The target was a bacterial sugar phosphate isomerase/epimerase with this sequence: MEILCSYCSAAKRLDEGPLPAIERYRSERLRALWRRGAASGTPLHILSGQFGLLTTASPIPWYDHLLDAREVDAMAARVAQDLRVLGVTAVRYHTASPEEAPDTAPYLAVMRAACAEAGVELTVVELEGDPE

The starting design was an 81-residue helical minibinder: MKKLNKYIFNEALQMMKFVFKNEKYISEESLEEVKKLYKEAKEAIGKDIELANKLAKELYILLFKYVAEIMFKQMEERKNQ

Predicted complex (target, then binder):
Amino acid sequence: MEILCSYCSAAKRLDEGPLPAIERYRSERLRALWRRGAASGTPLHILSGQFGLLTTASPIPWYDHLLDAREVDAMAARVAQDLRVLGVTAVRYHTASPEEAPDTAPYLAVMRAACAEAGVELTVVELEGDPE
Amino acid sequence: MKKLNKYIFNEALQMMKFVFKNEKYISEESLEEVKKLYKEAKEAIGKDIELANKLAKELYILLFKYVAEIMFKQMEERKNQ
Repeated sequence: MEILCSYCSAAKRLDEGPLPAIERYRSERLRALWRRGAASGTPLHILSGQFGLLTTASPIPWYDHLLDAREVDAMAARVAQDLRVLGVTAVRYHTASPEEAPDTAPYLAVMRAACAEAGVELTVVELEGDPE
Repeated sequence: MKKLNKYIFNEALQMMKFVFKNEKYISEESLEEVKKLYKEAKEAIGKDIELANKLAKELYILLFKYVAEIMFKQMEERKNQ
């Protein structure tokens, strides 16, 4: 199975209780990828710095956590397992350039390491426009 | 020898619960398509594990489309109110 993937968003709805991940994150980037995936039959998964690899419908609480470089190895192991369990064979990972958006660098490092560990083909696609 | 992918089946079941709870946003034809594919995937479990896993992945992809359609319509209703 091939999937689309992108990192989560710092901008979140504040609602108490769980929301679907695509609703929790206030991100037009994720919604655009979501629409593209629905049209092409390619599911969108969201890399959360707290929860690992999410579906768009995964129920998540509000949280405030930015993945940092020290967490990359542990999160990569988590995401590699998520990829294996899903039976993912290829990922198209959409990300802003770490040069333009440095906070995306740990997320890209996680995706590279997780796909390498799980034997998953990774294509990194540079986003145009708002990195949020 | 392949094993049954319980994870993809469980994810599809959660997505199906959301779809059936929100039937008003999608057509009866779409609902019947989901039910038919689920029945086929379930029947394959006792016969052909590879087929069951393949149909479960197809069901997962189909449900991703309908969950997205439902949620887009729900968001549009909120914007117009």

The site on the target included a helical stretch bearing Trp34, Arg35, Gly37 and Ala38, the loop and strand from Gly41 to His45, and the N-terminal Met1. Pro20, Ile22 and Glu23 lay toward one end, and Val85 and Leu86 toward the other. The binder covered most of this surface with its third helix, from Tyr60 to Arg78, while its Asn5 and Tyr7 reached the target's Val85 region.

Each round tested one or two mutations against the working design, the best one found up to then. All structures here, and all gains, losses and neutral effects, were estimated by computation rather than measured.

## Round 1: Gln14→Lys

Gln14→Lys ranked better. This position in the binder's first helix made no steady contact with the target as either glutamine or lysine, so the contacts did not explain the gain. Lysine adds a positive charge and is comfortable in helices, which may have mattered indirectly. The mutation entered the working design.

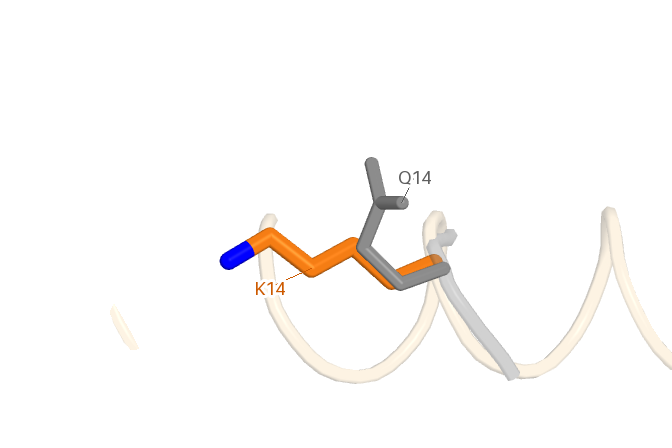
Gln14→Lys, with the old side chain in gray and the new one in orange; target residues, blue in these close-ups, are too distant to appear here. Throughout, dashed lines are the polar contacts of just the one model drawn; some don't hold up in repeat predictions, and the text doesn't count them.

## Round 2: Ile8→Trp

Ile8→Trp ranked far worse and was dropped. Isoleucine, in the binder's first helix, had only grazed the target's Leu86, and with tryptophan the binder could no longer be placed reliably. A residue that contributes little contact can still have limited room, and the bulky indole may have crowded either the target or the binder's own helices.

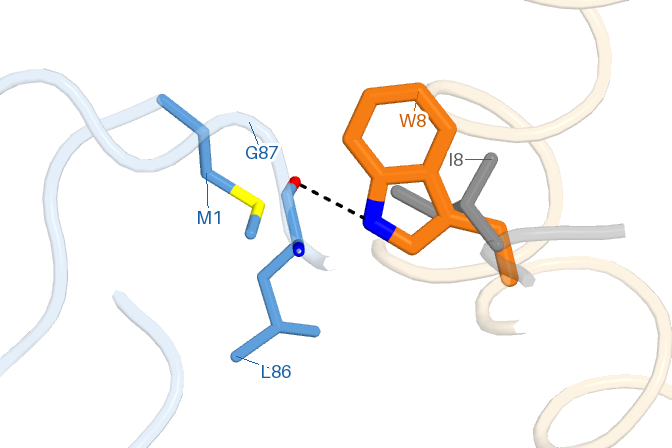
Ile8→Trp beside the target's Met1, Leu86 and Gly87.

## Round 3: Tyr60→Met

Tyr60→Met was predicted to be very harmful. The binder's tyrosine had lain against the target's Met1, Pro43 and Leu86 and formed a hydrogen bond with His45, whereas the variant had no dependable docked position. Methionine is hydrophobic but has neither a flat ring nor a hydroxyl, so the loss of either or both could have been responsible. Tyr60 stayed.

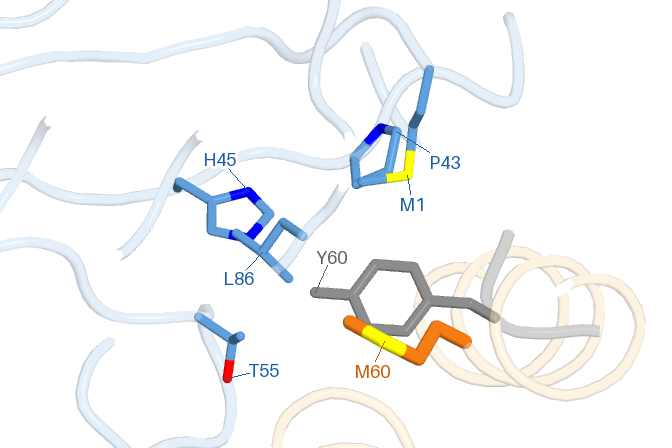
Tyr60→Met among the target's Met1, Pro43, His45, Thr55 and Leu86.

## Round 4: Phe64→Tyr

With Phe64→Tyr, the design ranked far worse. Phenylalanine, in the binder's third helix, had nestled among the target's Trp34, Gly37, Ala38, Pro43 and Leu44. Adding just a hydroxyl left the modelled arrangement uncertain. A plausible reading is that this largely nonpolar pocket offered the extra group neither space nor a hydrogen-bond partner. The mutation was discarded.

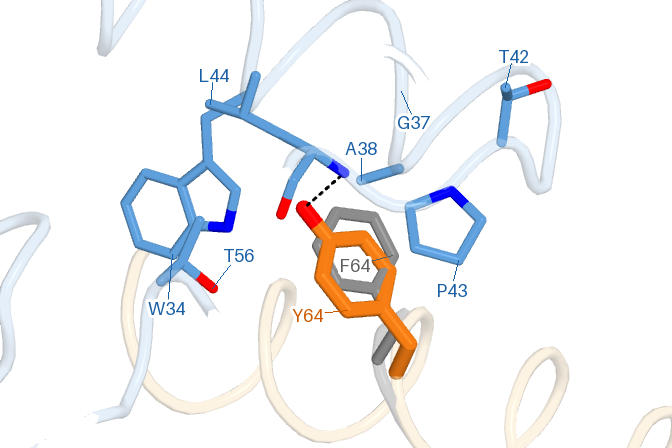
Phe64→Tyr with nearby target residues including Trp34, Gly37, Ala38, Pro43 and Leu44.

## Round 5: Ala68→Leu/Arg78→Glu

Ala68→Leu/Arg78→Glu ranked far worse and was not kept. The binder's Ala68 had rested against the target's Trp34, while Arg78 had formed a salt bridge with the target's Glu23, despite lying near the like-charged Arg13. No trustworthy complex emerged for the variant. Leucine may have been too large beside Trp34, and glutamate may have repelled Glu23, but the pair could not separate these explanations.

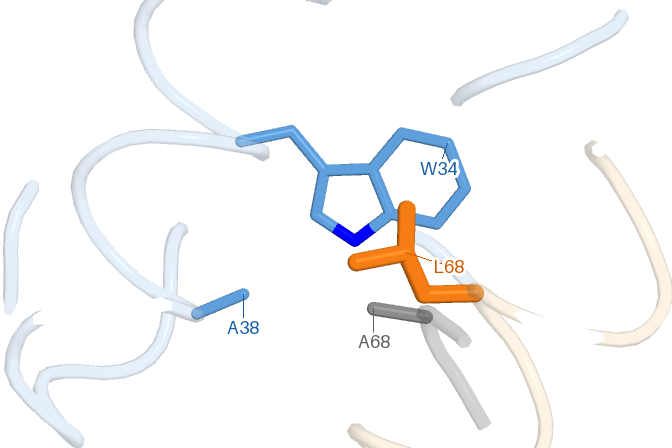
Ala68→Leu next to the target's Trp34 and Ala38.

## Round 6: Tyr60→Asn/Ala68→Gly

The prediction for Tyr60→Asn/Ala68→Gly was strongly harmful, and the working design stood. How this variant would dock was unclear. Asparagine can form hydrogen bonds, but it is probably too short to reproduce tyrosine's reach to the target's His45 or its packing on Pro43. Glycine removed the methyl group that had met the target's Trp34, and it also tends to loosen helices. Either mutation could have contributed.

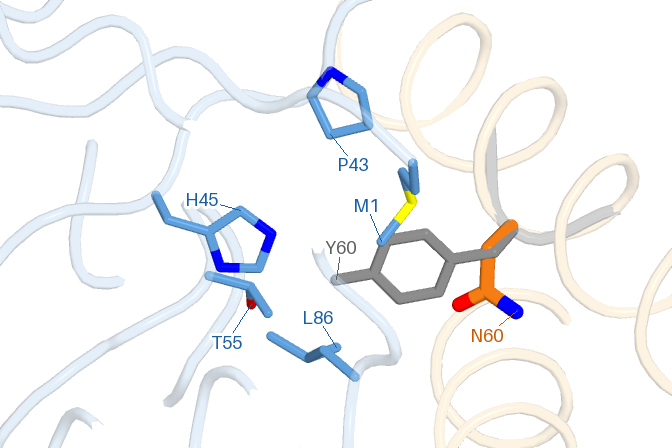
Tyr60→Asn, with the variant laid onto the earlier design's pose, near the target's Met1, Pro43, His45 and Leu86.

## Round 7: Glu28→Lys/Phe72→Met

Glu28→Lys/Phe72→Met ranked far better, and both mutations joined Lys14 in the working design. Position 28, in the binder's second helix, had no lasting contact with the target before or after. At position 72, methionine lay against the target's Trp34 and Arg35, just as phenylalanine had.

Unchanged partners left the gain unexplained. The flexible methionine may have fitted that surface more comfortably, or the charge reversal may have improved the binder's electrostatics. Neither mutation was tested alone, so the credit belonged to the pair.

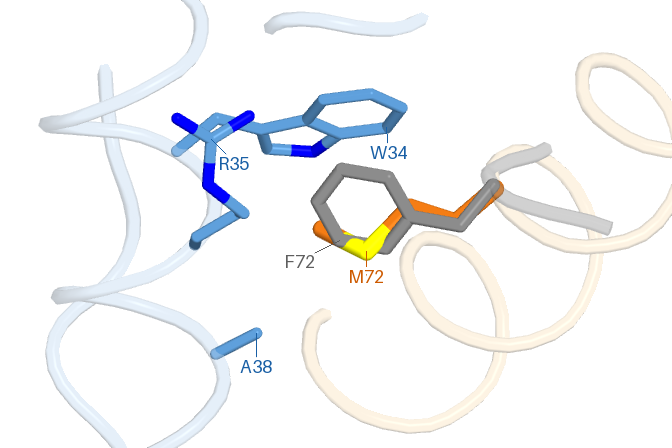
Phe72→Met beside the target's Trp34, Arg35 and Ala38.

## Round 8: Ile8→Leu

Ile8→Leu was predicted to be harmless, though it brought no gain and was not adopted. Where the binder's isoleucine had brushed the target's Leu86, leucine brushed both Val85 and Leu86. Taken with the tryptophan result, this suggested a position that accepted a similarly sized aliphatic residue but not a much bulkier one.

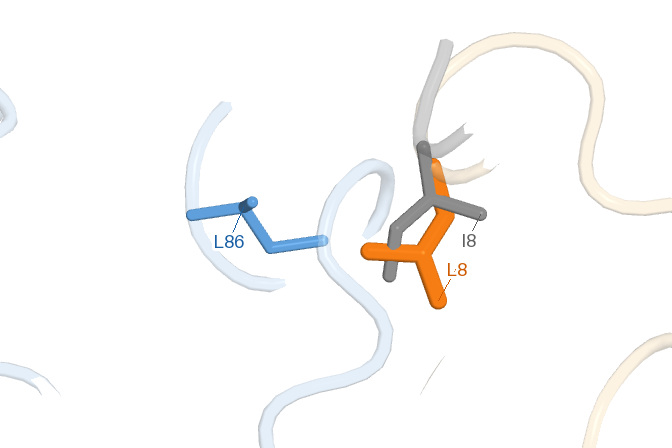
Ile8→Leu near the target's Leu86.

## Round 9: Lys6→Asp

Lys6→Asp left the ranking about the same. Neither side chain at this position in the binder's first helix engaged the target steadily, which probably explains why even a charge reversal was tolerated. The working design retained Lys6.

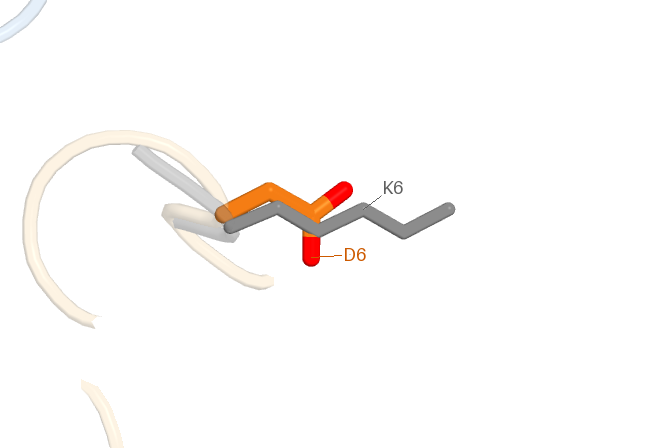
Lys6→Asp, with no target residue near enough to be drawn.

## Round 10: Tyr7→Ala

Tyr7→Ala ranked roughly level with the working design and was set aside. The binder's tyrosine had covered the target's Val85 and Leu86, while alanine reached only Val85. The binder's Tyr60 also lost its contact with Leu86. Giving up this packing at so little cost implied that Leu86 was a secondary part of the site.

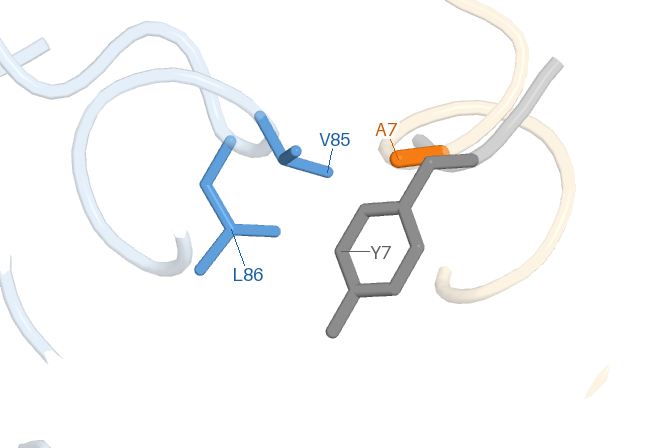
Tyr7→Ala alongside the target's Val85 and Leu86.

## Round 11: Lys57→Arg

Lys57→Arg was predicted to be neutral, so lysine remained. In the binder's third helix, Lys57 had made glancing contact with the target's Leu86 and Gly87, and arginine made similarly light contact with Met1 and Gly87. The binder's Tyr60 again slipped off Leu86 without an evident penalty. The two long, positively charged side chains appeared interchangeable here.

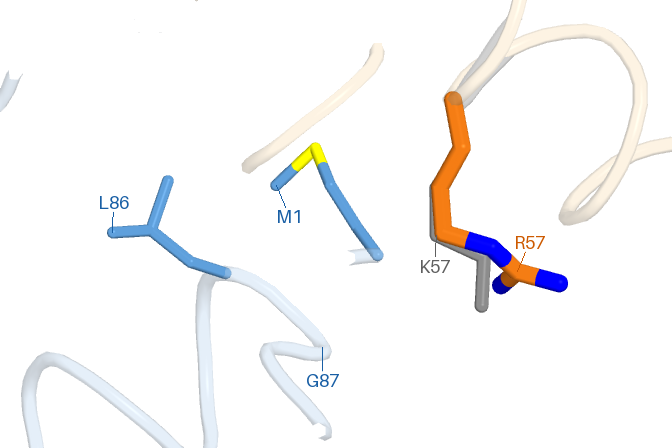
Lys57→Arg near the target's Met1, Leu86 and Gly87.

## Round 12: Lys6→Asp/Ile8→Leu

Together, Lys6→Asp/Ile8→Leu ranked about the same as the working design. The binder's Asp6 found no steady partner on the target, and Leu8 only skimmed the target's Leu86, as isoleucine had. Two individually harmless mutations showed no hidden benefit in combination, and neither was carried forward.

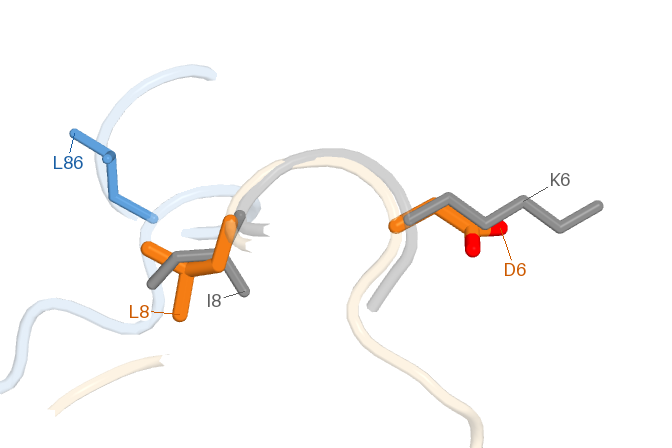
Lys6→Asp/Ile8→Leu, with the target's Leu86 drawn.

## Round 13: Phe64→Met

Phe64→Met ranked worse and was rejected. The binder's phenylalanine had contacted the target's Trp34, Gly37, Ala38, Thr42, Pro43 and Leu44. Of these, methionine kept only Pro43, while picking up Thr55. Elsewhere in the binder, Tyr60 lost the target's Pro43 and Ile8 settled against its Leu86.

Hydrophobicity alone was evidently not enough. The penalty was smaller than for tyrosine, consistent with a pocket that a slender chain filled poorly and a hydroxyl-bearing ring fitted even less well.

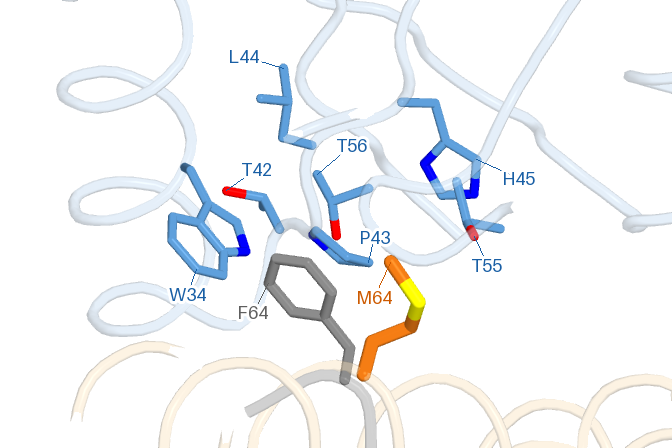
Phe64→Met among target residues including Trp34, Thr42, Pro43, Leu44 and Thr55.

## Round 14: Lys57→Glu/Ile70→Val

Lys57→Glu/Ile70→Val was predicted to be very harmful and was not retained. The binder's Glu57 traded lysine's faint contacts with the target's Leu86 and Gly87 for packing against Met1 and a hydrogen bond to its backbone. Position 70 had no steady target contact in either form.

These contacts did not account for the drop, a reminder that a new hydrogen bond need not improve a design. The charge reversal may have been unfavorable, or the smaller valine may have weakened the binder's own packing.

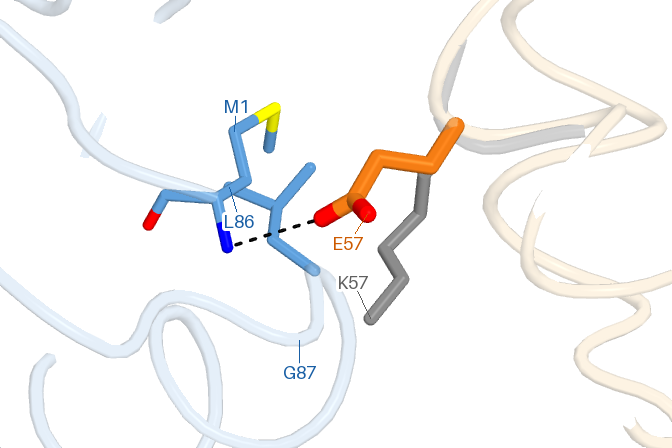
Lys57→Glu beside the target's Met1, Leu86 and Gly87.

## Round 15: Ala68→Met/Met75→Tyr

The double mutation Ala68→Met/Met75→Tyr ranked far worse and was abandoned. Both binder residues had leaned on the target's Trp34, with Met75 also meeting Glu23, and the variant could not be docked with any certainty. Enlarging both may have overcrowded the surface around the indole. Position 68 had now been changed to leucine, glycine and methionine, always with a large loss but always alongside another mutation.

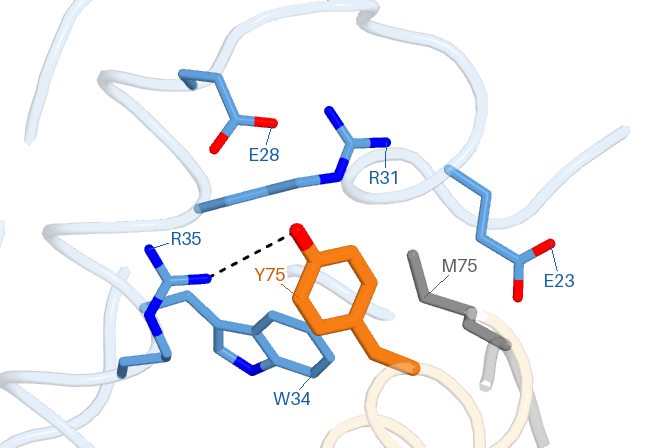
Met75→Tyr near the target's Glu23, Glu28, Arg31, Trp34 and Arg35.

## Round 16: Tyr60→Ser/Met71→Tyr

Tyr60→Ser/Met71→Tyr ranked far below the working design, which was unchanged. The binder's Tyr60 had packed against the target's Met1, Pro43, His45 and Leu86, with a hydrogen bond to His45, and Met71 had fitted against the target's Pro20, Glu23 and Trp34. The variant's placement was unreliable. Serine's hydroxyl probably could not reach as far as tyrosine's, and a rigid ring at position 71 may have added crowding, though its separate effect was unknown.

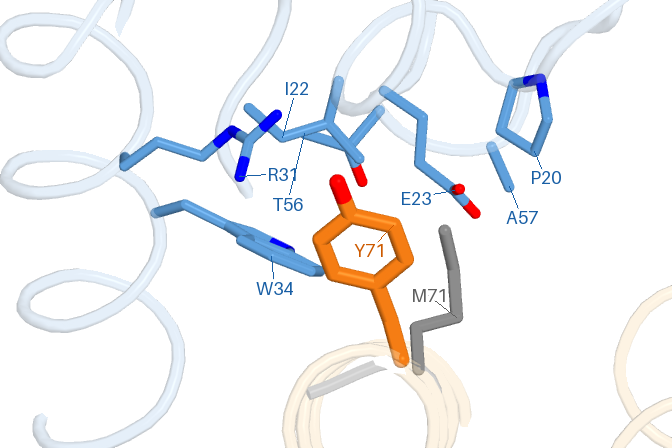
Met71→Tyr, with the variant laid onto the earlier design's pose, near target residues including Pro20, Ile22, Glu23 and Trp34.

## Round 17: Tyr7→Val/Tyr60→Met

Tyr7→Val/Tyr60→Met was predicted to be strongly harmful and was discarded. The binder's Val7 kept the target's Val85 but lost Leu86. Met60 touched only the target's Met1, giving up Pro43, Leu86 and the hydrogen bond to His45.

The rest of the third helix seemed to shift. Ile61 lost the target's Gly41 and Pro43, Phe64 left Trp34 and met His45 and Thr55, and Met71 gained Ala57. Since Tyr7→Ala had been harmless and Tyr60→Met alone very harmful in an earlier design, position 60 was the likelier cause.

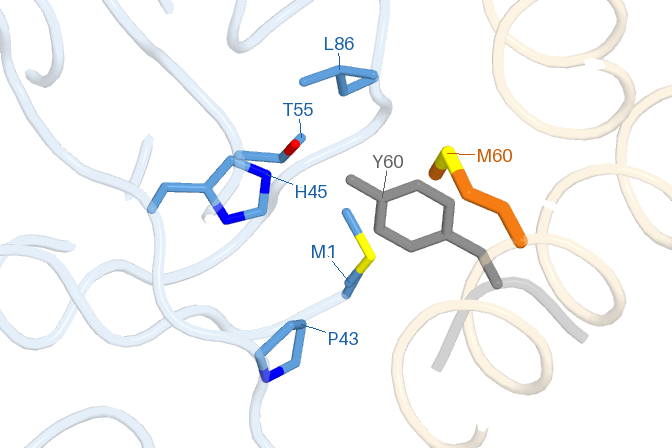
Tyr60→Met with the target's Met1, Pro43, His45, Thr55 and Leu86.

## The final design and what the target wants

The best design overall came from round 7 and carried Gln14→Lys/Glu28→Lys/Phe72→Met. It ranked far better than the start, and its interface was predicted with confidence.

Its sequence was: MKKLNKYIFNEALKMMKFVFKNEKYISKESLEEVKKLYKEAKEAIGKDIELANKLAKELYILLFKYVAEIMMKQMEERKNQ

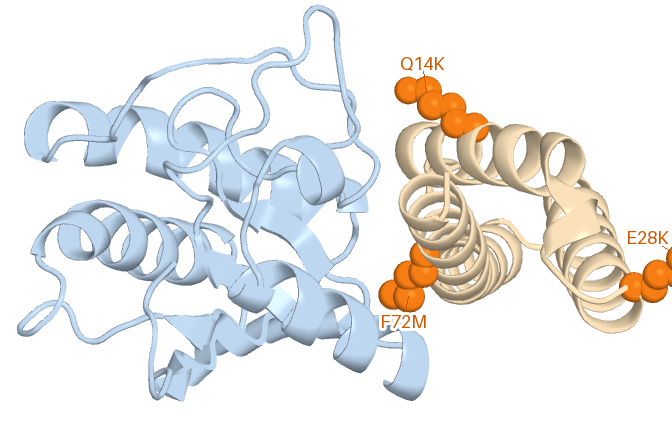
The whole final complex, with the target in pale blue, the binder in pale orange and the side chains that differ from the start as orange spheres.

The predictions favored an interface carried by the binder's third helix, with the clearest requirements at positions 60 and 64. Position 60 called for tyrosine, packing on the target's Met1 and Pro43 and hydrogen-bonding to His45. Position 64 called for phenylalanine, a nonpolar ring in the pocket between the target's Trp34 and Pro43. The binder's Ile61 and Asn5, never varied, added packing on the target's Pro43 and a hydrogen bond to its Val85 backbone.

Around the target's Trp34, the favored arrangement was a small Ala68 with flexible methionines at binder positions 71, 72 and 75, followed by Arg78 paired with the target's Glu23. That evidence was less direct, because these positions changed only in double mutations. Lysines at binder positions 14 and 28 accompanied the gains without steadily touching the target, while positions 6, 7, 8 and 57 tolerated the particular mutations found neutral above.

Above all, the predictions argued against replacing Tyr60, exchanging Phe64 for tyrosine or methionine, and putting tryptophan at position 8. More tentatively, they discouraged extra bulk against the target's Trp34 and negative charge at binder positions 57 and 78.